# Editing a minibinder against a peroxiredoxin

The target is a thioredoxin-dependent peroxiredoxin from Alphaproteobacteria.

Target sequence: MLFFYPTDDTETCTKEACAFSEAVPEFDTRGVKLFGLSKDDLTSHGKFIRKYGLKMPLLSDESTSVINAFGSWGEKSLYGRKYMGTDRSTFIIDPQGQVRAEWRKVRIKNHVTEVLTAVTAFQA

Starting binder sequence: SRVEEALRRARRNPELRPQADILAEYFRERPMSEREREAFLRRAIREYDGDDADFHREILRLL

Computed backbone of the complex, before any changes:
Amino acid sequence: MLFFYPTDDTETCTKEACAFSEAVPEFDTRGVKLFGLSKDDLTSHGKFIRKYGLKMPLLSDESTSVINAFGSWGEKSLYGRKYMGTDRSTFIIDPQGQVRAEWRKVRIKNHVTEVLTAVTAFQA
Amino acid sequence: SRVEEALRRARRNPELRPQADILAEYFRERPMSEREREAFLRRAIREYDGDDADFHREILRLL
């Protein structure tokens, strides 16, 4: 499983990362490996992991090439002005590399539970 | 001003630069005192959610 988030150590990104981290044992039981991805560098990821005790790897995509390949580099808006940034998204990827489920423009409330439910359904 | 300095610091982060530029222009187009700008930031945290609220929270932290 791969989740994309905009920036290390912001309130929203921290809530999401911690929620997934707390759920790592439940994903491990189902044979699902968790990976977070943002454009922050490995030094920033290291600090983020240590600060909150995160239990999954964080990948660095400084060029945004992977973010773009997943279609998660998108148009955002602030005060009616448009800019480009990372759309919060989550992907379940099977062992053959196929995307089995995706969530885009994620709102973090109940999101980990939704992903766990989807994983359990695929294995039923 | 303090808000302008905070926005300048935020622009050093490439991930925040577009939003900082947008906010700087927003403030430039509107007659607001420093106190009014700070109040605007506090309201924006309540009115926006998720990552948009996080941006405004970061600017307020940099004041």
């Amino acid at each position: 499983m791969l989740f994309f988030y905009p920036t290390d150590d912001t309130e929203t990104c921290t809530k999401e990362a911690c929620a997934f981290s707390e759920a790592v044992p439940e994903f491990d039981t189902r044979g699902v490996k968790l990976f977070g991805l943002s454009k922050d560098d490995l030094t920033s990821h290291g600090k983020f992991i240590r600060k909150y005790g995160l239990k999954m790897p964080l990948l660095s995509d400084e060029s945004t090439s992977v973010i773009n390949a997943f279609g998660s580099w998108g148009e955002k808006s602030l005060y009616g002005r448009k800019y480009m940034g990372t759309d919060r998204s989550t992907f379940i990827i099977d062992p053959q590399g196929q995307v089995r489920a995706e969530w885009r423009k994620v709102r973090i409330k109940n999101h980990v539970t939704e992903v766990l439910t989807a994983v359990t359904a695929f294995q039923a | 001003s303090r808000v302008e300095e905070a926005l300048r610091r935020a622009r050093r982060n490439p991930e925040l630069r577009p939003q900082a530029d947008i906010l700087a222009e927003y403030f430039r187009e509107r007659p607001m005192s420093e106190r009014e700008r700070e109040a605007f930031l506090r309201r924006a945290i309540r009115e926006y959610d998720g990552d948009d609220a996080d941006f405004h929270r970061e600017i307020l932290r940099l004041l």

All structures and outcomes here are computed predictions, not laboratory measurements.

## Step 1: Y26N

Q: What happens when Tyr26, in the binder's second helix, becomes asparagine?

A: Predicted binding is about the same, so the starting sequence remains the working design. Asn26 rests against target Tyr79 as the tyrosine did, suggesting that this contact does not require a ring.

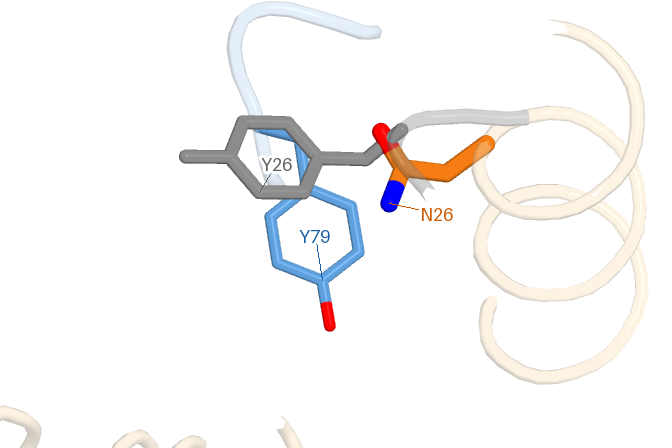
Y26N beside target Tyr79, with the old side chain gray, the new one orange and target residues blue. These views use one predicted model apiece and draw its polar contacts as dashes; the discussion ignores those that don't recur across predictions.

## Step 2: Q19W

Q: How does tryptophan fare in place of Gln19, in the same helix?

A: Predicted binding is much weaker, and the edit is dropped. Gln19 lies against target Leu78 and Tyr83, where a bulky indole may not fit. The variant cannot be placed reliably, so crowding is only an inference.

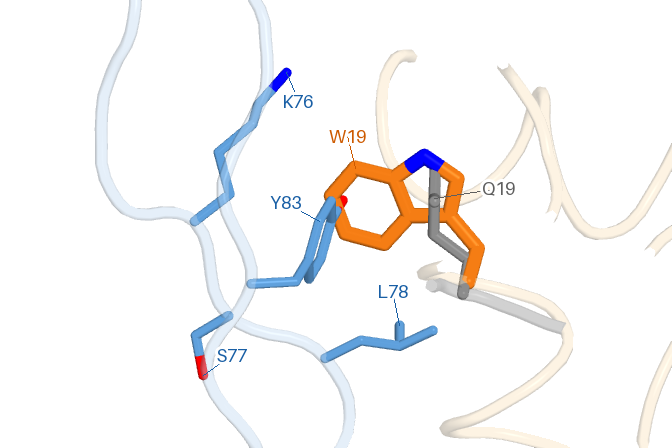
Q19W laid onto the earlier design's pose, with target Leu78 and Tyr83.

## Step 3: E15P

Q: What does proline do at binder loop residue Glu15?

A: It is predicted to be very harmful and is discarded. Glu15 touches target Lys39 and sits near the like charge of target Asp40. Proline removes that charge but probably restricts the loop unfavorably; the variant's own contacts are uncertain.

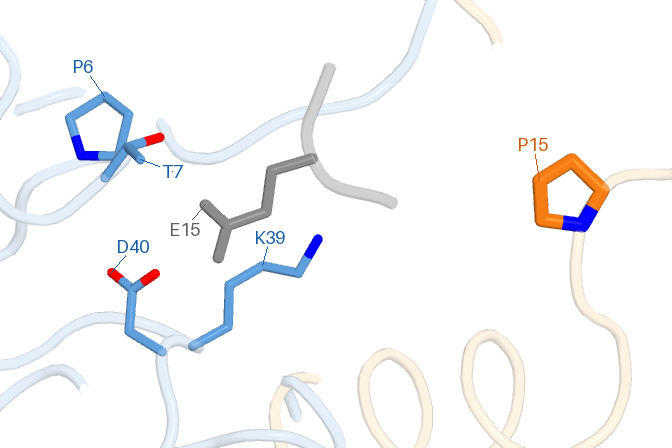
E15P laid onto the earlier design's pose, near target Lys39 and Asp40.

## Step 4: L23H

Q: What follows when Leu23, in the binder's second helix, becomes histidine?

A: The variant is expected to be a weaker binder, so leucine stays. Leu23 presses against target Tyr79. No dependable arrangement emerges for histidine, whose polar ring may suit this spot less well in both shape and chemistry.

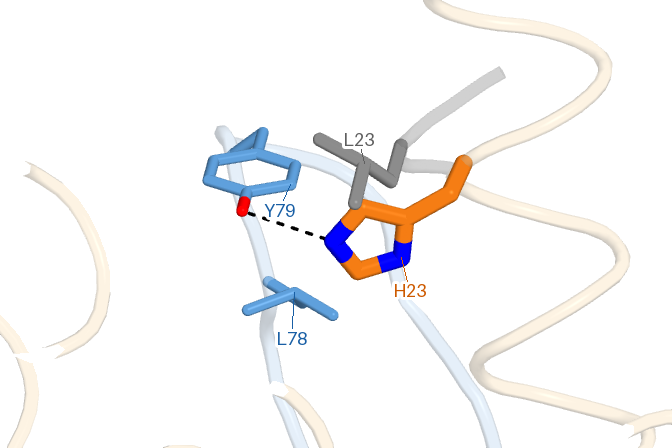
L23H with target Leu78 and Tyr79.

## Step 5: H56W

Q: What is the effect of tryptophan at His56, in the binder's fourth helix?

A: It is predicted to impair binding and is set aside. His56 both touches target Tyr79 and hydrogen-bonds to it. The larger ring may be unable to do both, though its placement is uncertain.

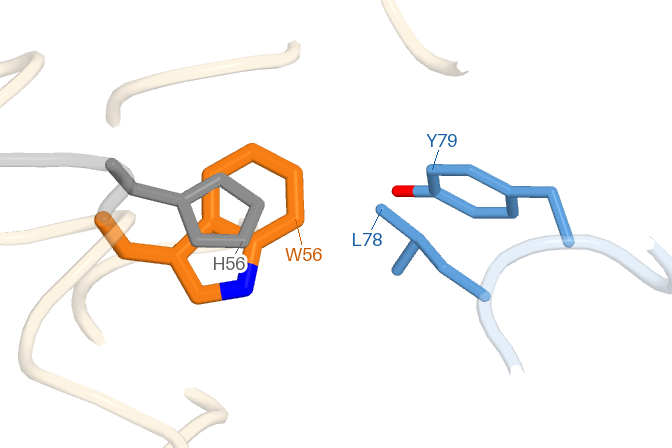
H56W with target Leu78 and Tyr79.

## Step 6: E25Q

Q: What happens when Glu25, in the binder's second helix, becomes glutamine?

A: The edit is predicted to be harmless but brings no gain, and is not kept. A salt bridge with target Arg81 becomes a simple contact, and binder His56 stops packing against target Tyr79. The bridge apparently contributes little.

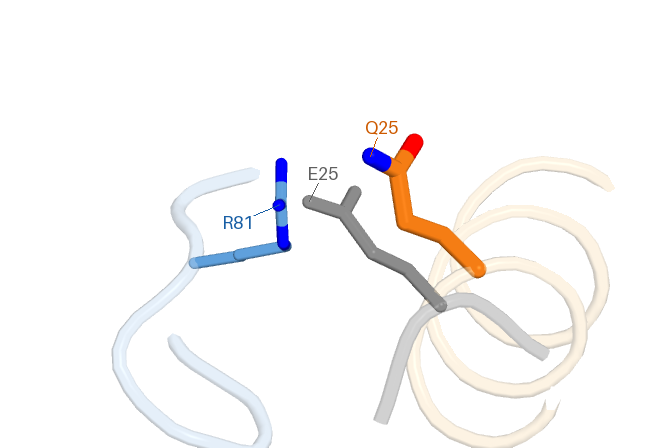
E25Q beside target Arg81.

## Step 7: D54E

Q: How does glutamate compare with Asp54, in the binder's fourth helix?

A: Predicted binding is weaker, so aspartate stays. Asp54 nestles against target Thr10, Glu11 and Thr12, hydrogen-bonding to both threonines and the Thr12 backbone. The variant has no trustworthy fit, but an extra methylene could push the carboxylate past these partners.

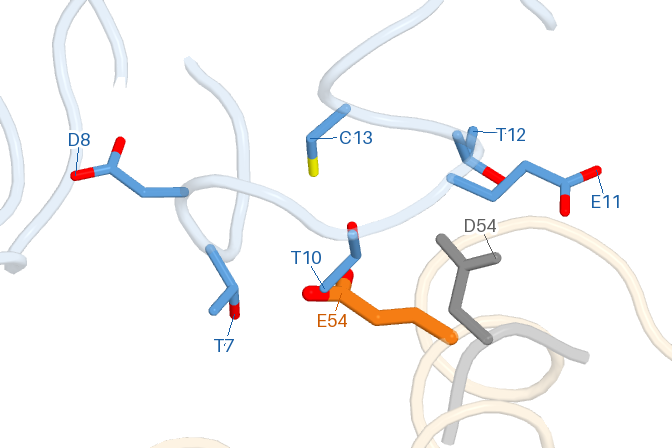
D54E laid onto the earlier design's pose, with target Thr10, Glu11 and Thr12.

## Step 8: D51Q

Q: What does glutamine do in place of Asp51, in the same helix?

A: It is predicted to be harmful and is dropped. Asp51 touches target Pro6 and forms a salt bridge with target Arg88. A neutral amide cannot keep that charge pairing, a plausible cause, although the new contacts are unresolved.

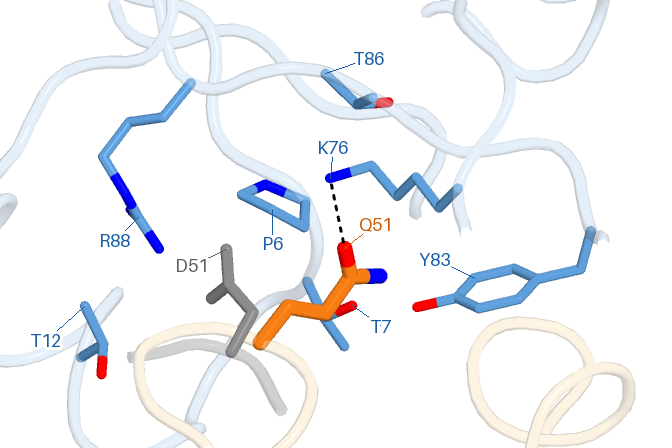
D51Q with target residues including Pro6 and Arg88.

## Step 9: H56Q

Q: How does glutamine fare at the binder's His56?

A: This variant is expected to be a weaker binder and is discarded. Glutamine can form hydrogen bonds but has no ring to set against target Tyr79. Its position is uncertain; together with H56W, the result suggests that histidine's particular shape matters.

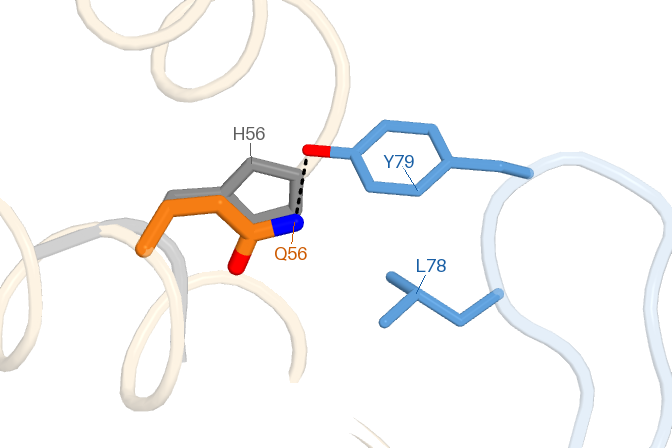
H56Q with target Leu78 and Tyr79.

## Step 10: Q19L

Q: What happens when the binder's Gln19 becomes leucine?

A: Predicted binding hardly changes, and glutamine stays. Leu19 touches the same target residues, Leu78 and Tyr83, while a few contacts shift elsewhere. Given the tryptophan result, size seems to matter more here than polarity.

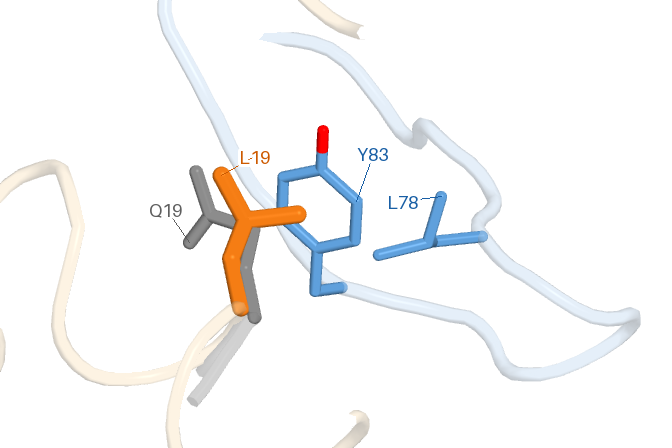
Q19L with target Leu78 and Tyr83.

## Step 11: D54Y

Q: What is the effect of tyrosine at the binder's Asp54?

A: It is predicted to impair binding and is not kept. The variant cannot be positioned with confidence. Like glutamate, tyrosine is probably too long to reproduce aspartate's hydrogen bonds with target Thr10 and Thr12.

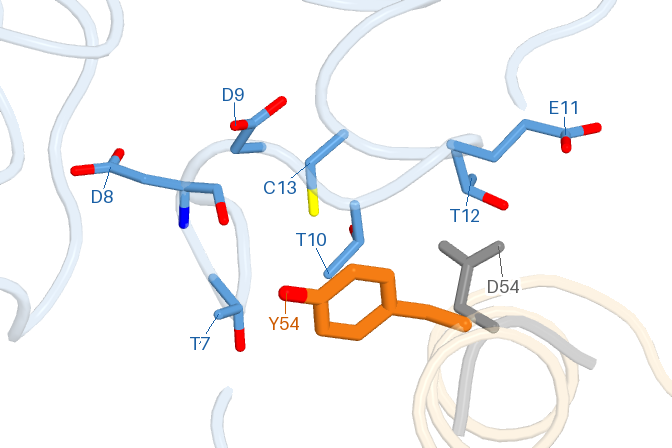
D54Y laid onto the earlier design's pose, with target Thr10, Glu11 and Thr12.

## Step 12: F40H

Q: What follows when Phe40, in the binder's third helix, becomes histidine?

A: Predicted binding is stronger, and F40H enters the working design. His40 keeps phenylalanine's contact with target Tyr79 and adds a hydrogen bond to it, while binder Tyr48 loses touch with that residue. A ring with polar nitrogens probably suits tyrosine's combination of ring and hydroxyl.

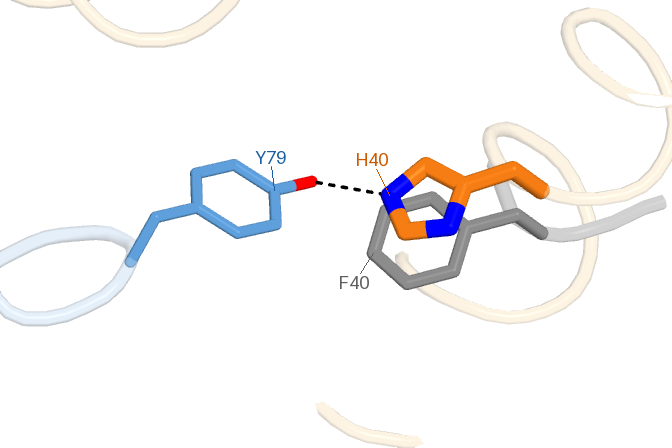
F40H beside target Tyr79.

## Step 13: H56D

Q: What does aspartate do at the binder's His56?

A: Predicted binding is weaker, so histidine stays. Asp56 still hydrogen-bonds to target Tyr79 but no longer packs against it. Other contacts shift, including a new salt bridge from binder Asp51 to target Lys76. A hydrogen bond alone appears insufficient at position 56.

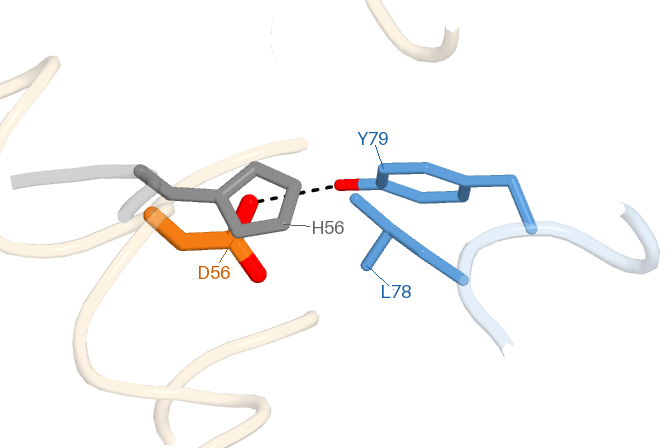
H56D with target Leu78 and Tyr79.

## Step 14: E15T

Q: How does threonine fare at the binder's Glu15?

A: It is predicted to be helpful and joins F40H in the working design. Glu15 at this point touches target Thr7 and Lys39. Thr15 keeps both contacts, hydrogen-bonds to Thr7 and touches target Asp40, while binder Leu16 also reaches Thr7. A small, neutral hydroxyl side chain likely suits this polar patch, without proline's backbone constraint.

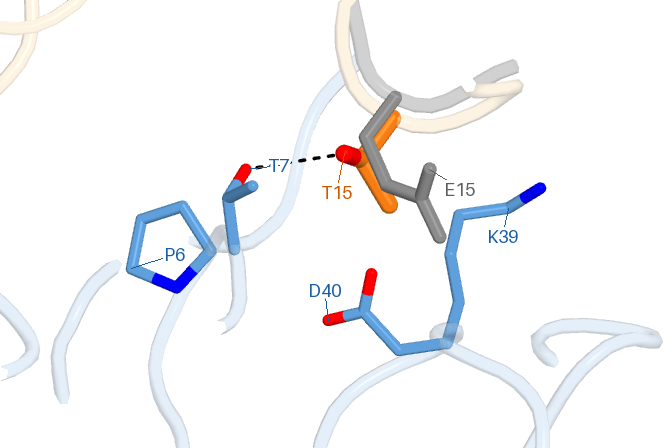
E15T with target Thr7, Lys39 and Asp40.

## Step 15: D52Q

Q: What happens when Asp52, in the binder's fourth helix, becomes glutamine?

A: The edit is predicted to improve binding and is carried forward. Asp52 only grazes target Ser77, Leu78 and Tyr83, whereas Gln52 hydrogen-bonds to Tyr83 and the Ser77 backbone. Its longer reach and an amide that both donates and accepts hydrogen bonds probably explain the gain.

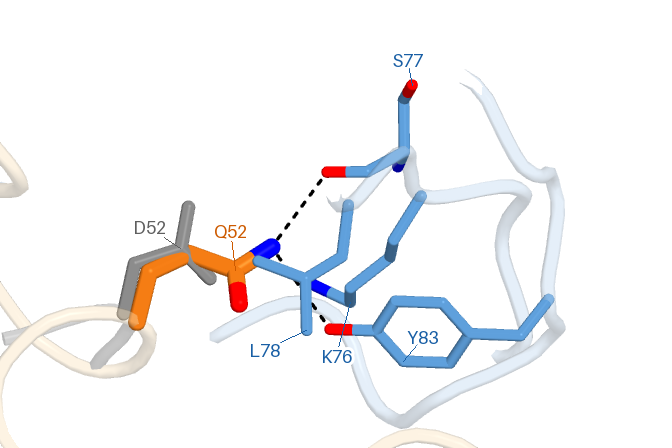
D52Q with target Ser77, Leu78 and Tyr83.

## Step 16: P14A

Q: What is the effect of alanine at binder loop residue Pro14?

A: Predicted binding is essentially unchanged, and proline stays. Either residue merely brushes target Lys39, so this position seems to contribute little.

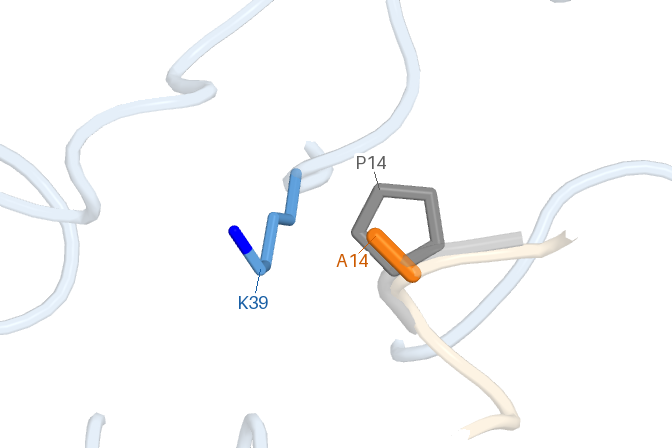
P14A near target Lys39.

## Step 17: Y48L

Q: How does leucine compare with binder loop residue Tyr48?

A: The variant is expected to be a stronger binder and becomes the working design. Tyr48 rests on target Leu78, which Leu48 scarcely reaches, and binder Phe55 also loses its packing there. These lost contacts do not explain the gain.

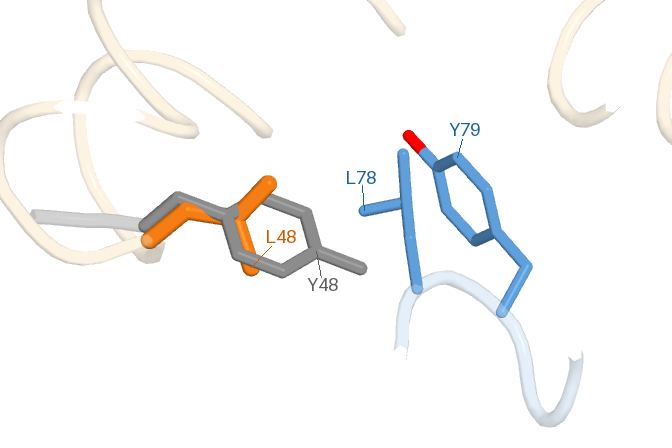
Y48L with target Leu78 and Tyr79.

## Step 18: I22Q

Q: What does glutamine do at Ile22, in the binder's second helix?

A: Predicted binding is far weaker, and the edit is dropped. Ile22 fits among target Leu78, Tyr79, Arg81 and Tyr83. Gln22 retains only Arg81 and adds a hydrogen bond to the target's Lys82 backbone, apparently poor compensation for the lost hydrophobic packing.

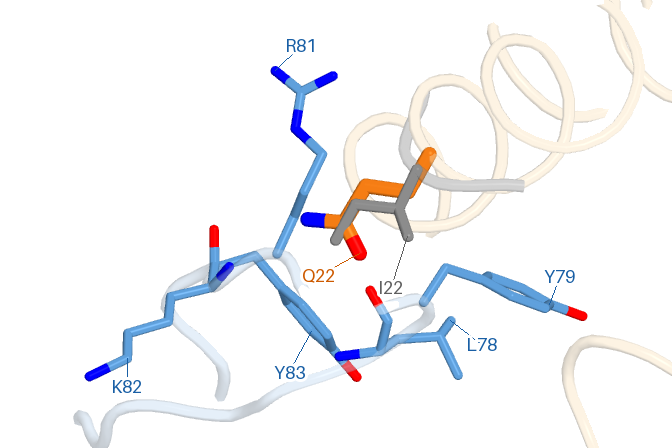
I22Q with target Leu78, Tyr79, Arg81, Lys82 and Tyr83.

## Step 19: L23I

Q: What follows when the binder's Leu23 becomes isoleucine?

A: It is predicted to impair binding severely, so leucine stays. Ile23 keeps target Tyr79 and gains Leu78, but binder Gln19 loses Leu78, and binder Thr15 switches its hydrogen bond from target Thr7 to Asp40. These shifts do not clearly account for so large a loss. Since histidine also fares poorly, leucine's exact shape may matter.

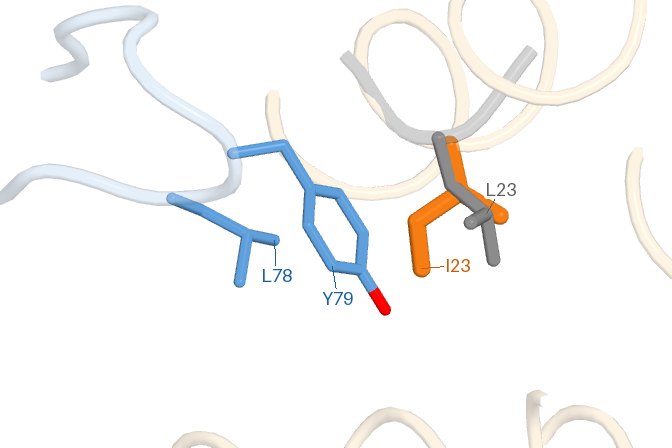
L23I with target Leu78 and Tyr79.

## The resulting design

The best design carries E15T, F40H, Y48L and D52Q. Its predicted binding is much stronger than that of the starting binder, and its interface is modelled with confidence.

Final binder sequence: SRVEEALRRARRNPTLRPQADILAEYFRERPMSEREREAHLRRAIRELDGDQADFHREILRLL

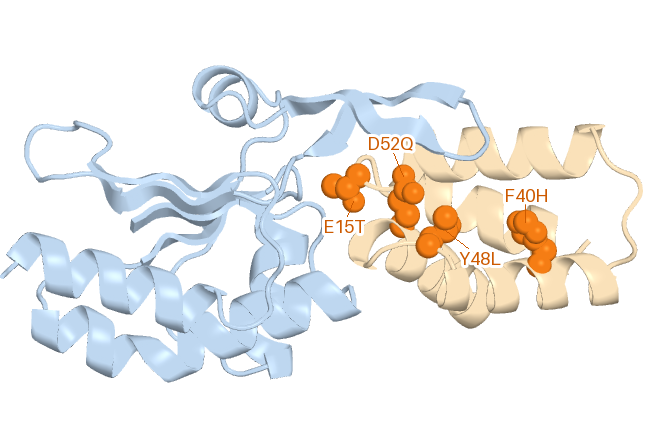
The final complex, with the target pale blue, the binder pale orange and side chains that differ from the start as orange spheres.

## What this target wants from a binder

Around target Leu78, Tyr79 and Tyr83, the predictions favor close hydrophobic packing from binder Ile22 and Leu23, with a medium-sized side chain at 19. They favor histidines at binder positions 40 and 56, each packing against and hydrogen-bonding to target Tyr79. Leucine is preferred to tyrosine at 48, for unclear reasons.

At the polar sites, they favor binder Asp54 against target Thr10 and Thr12, and Asp51 paired with target Arg88. Binder Thr15 hydrogen-bonds to target Thr7, and Gln52 to target Ser77 and Tyr83. Binder positions 14, 25 and 26 tolerate the one substitution tried at each.

The predictions argue against proline at 15, tryptophan at 19, glutamine at 22 or 51, and longer side chains at 54. They also disfavor every replacement tried for Leu23 and His56, even one as conservative as isoleucine for leucine.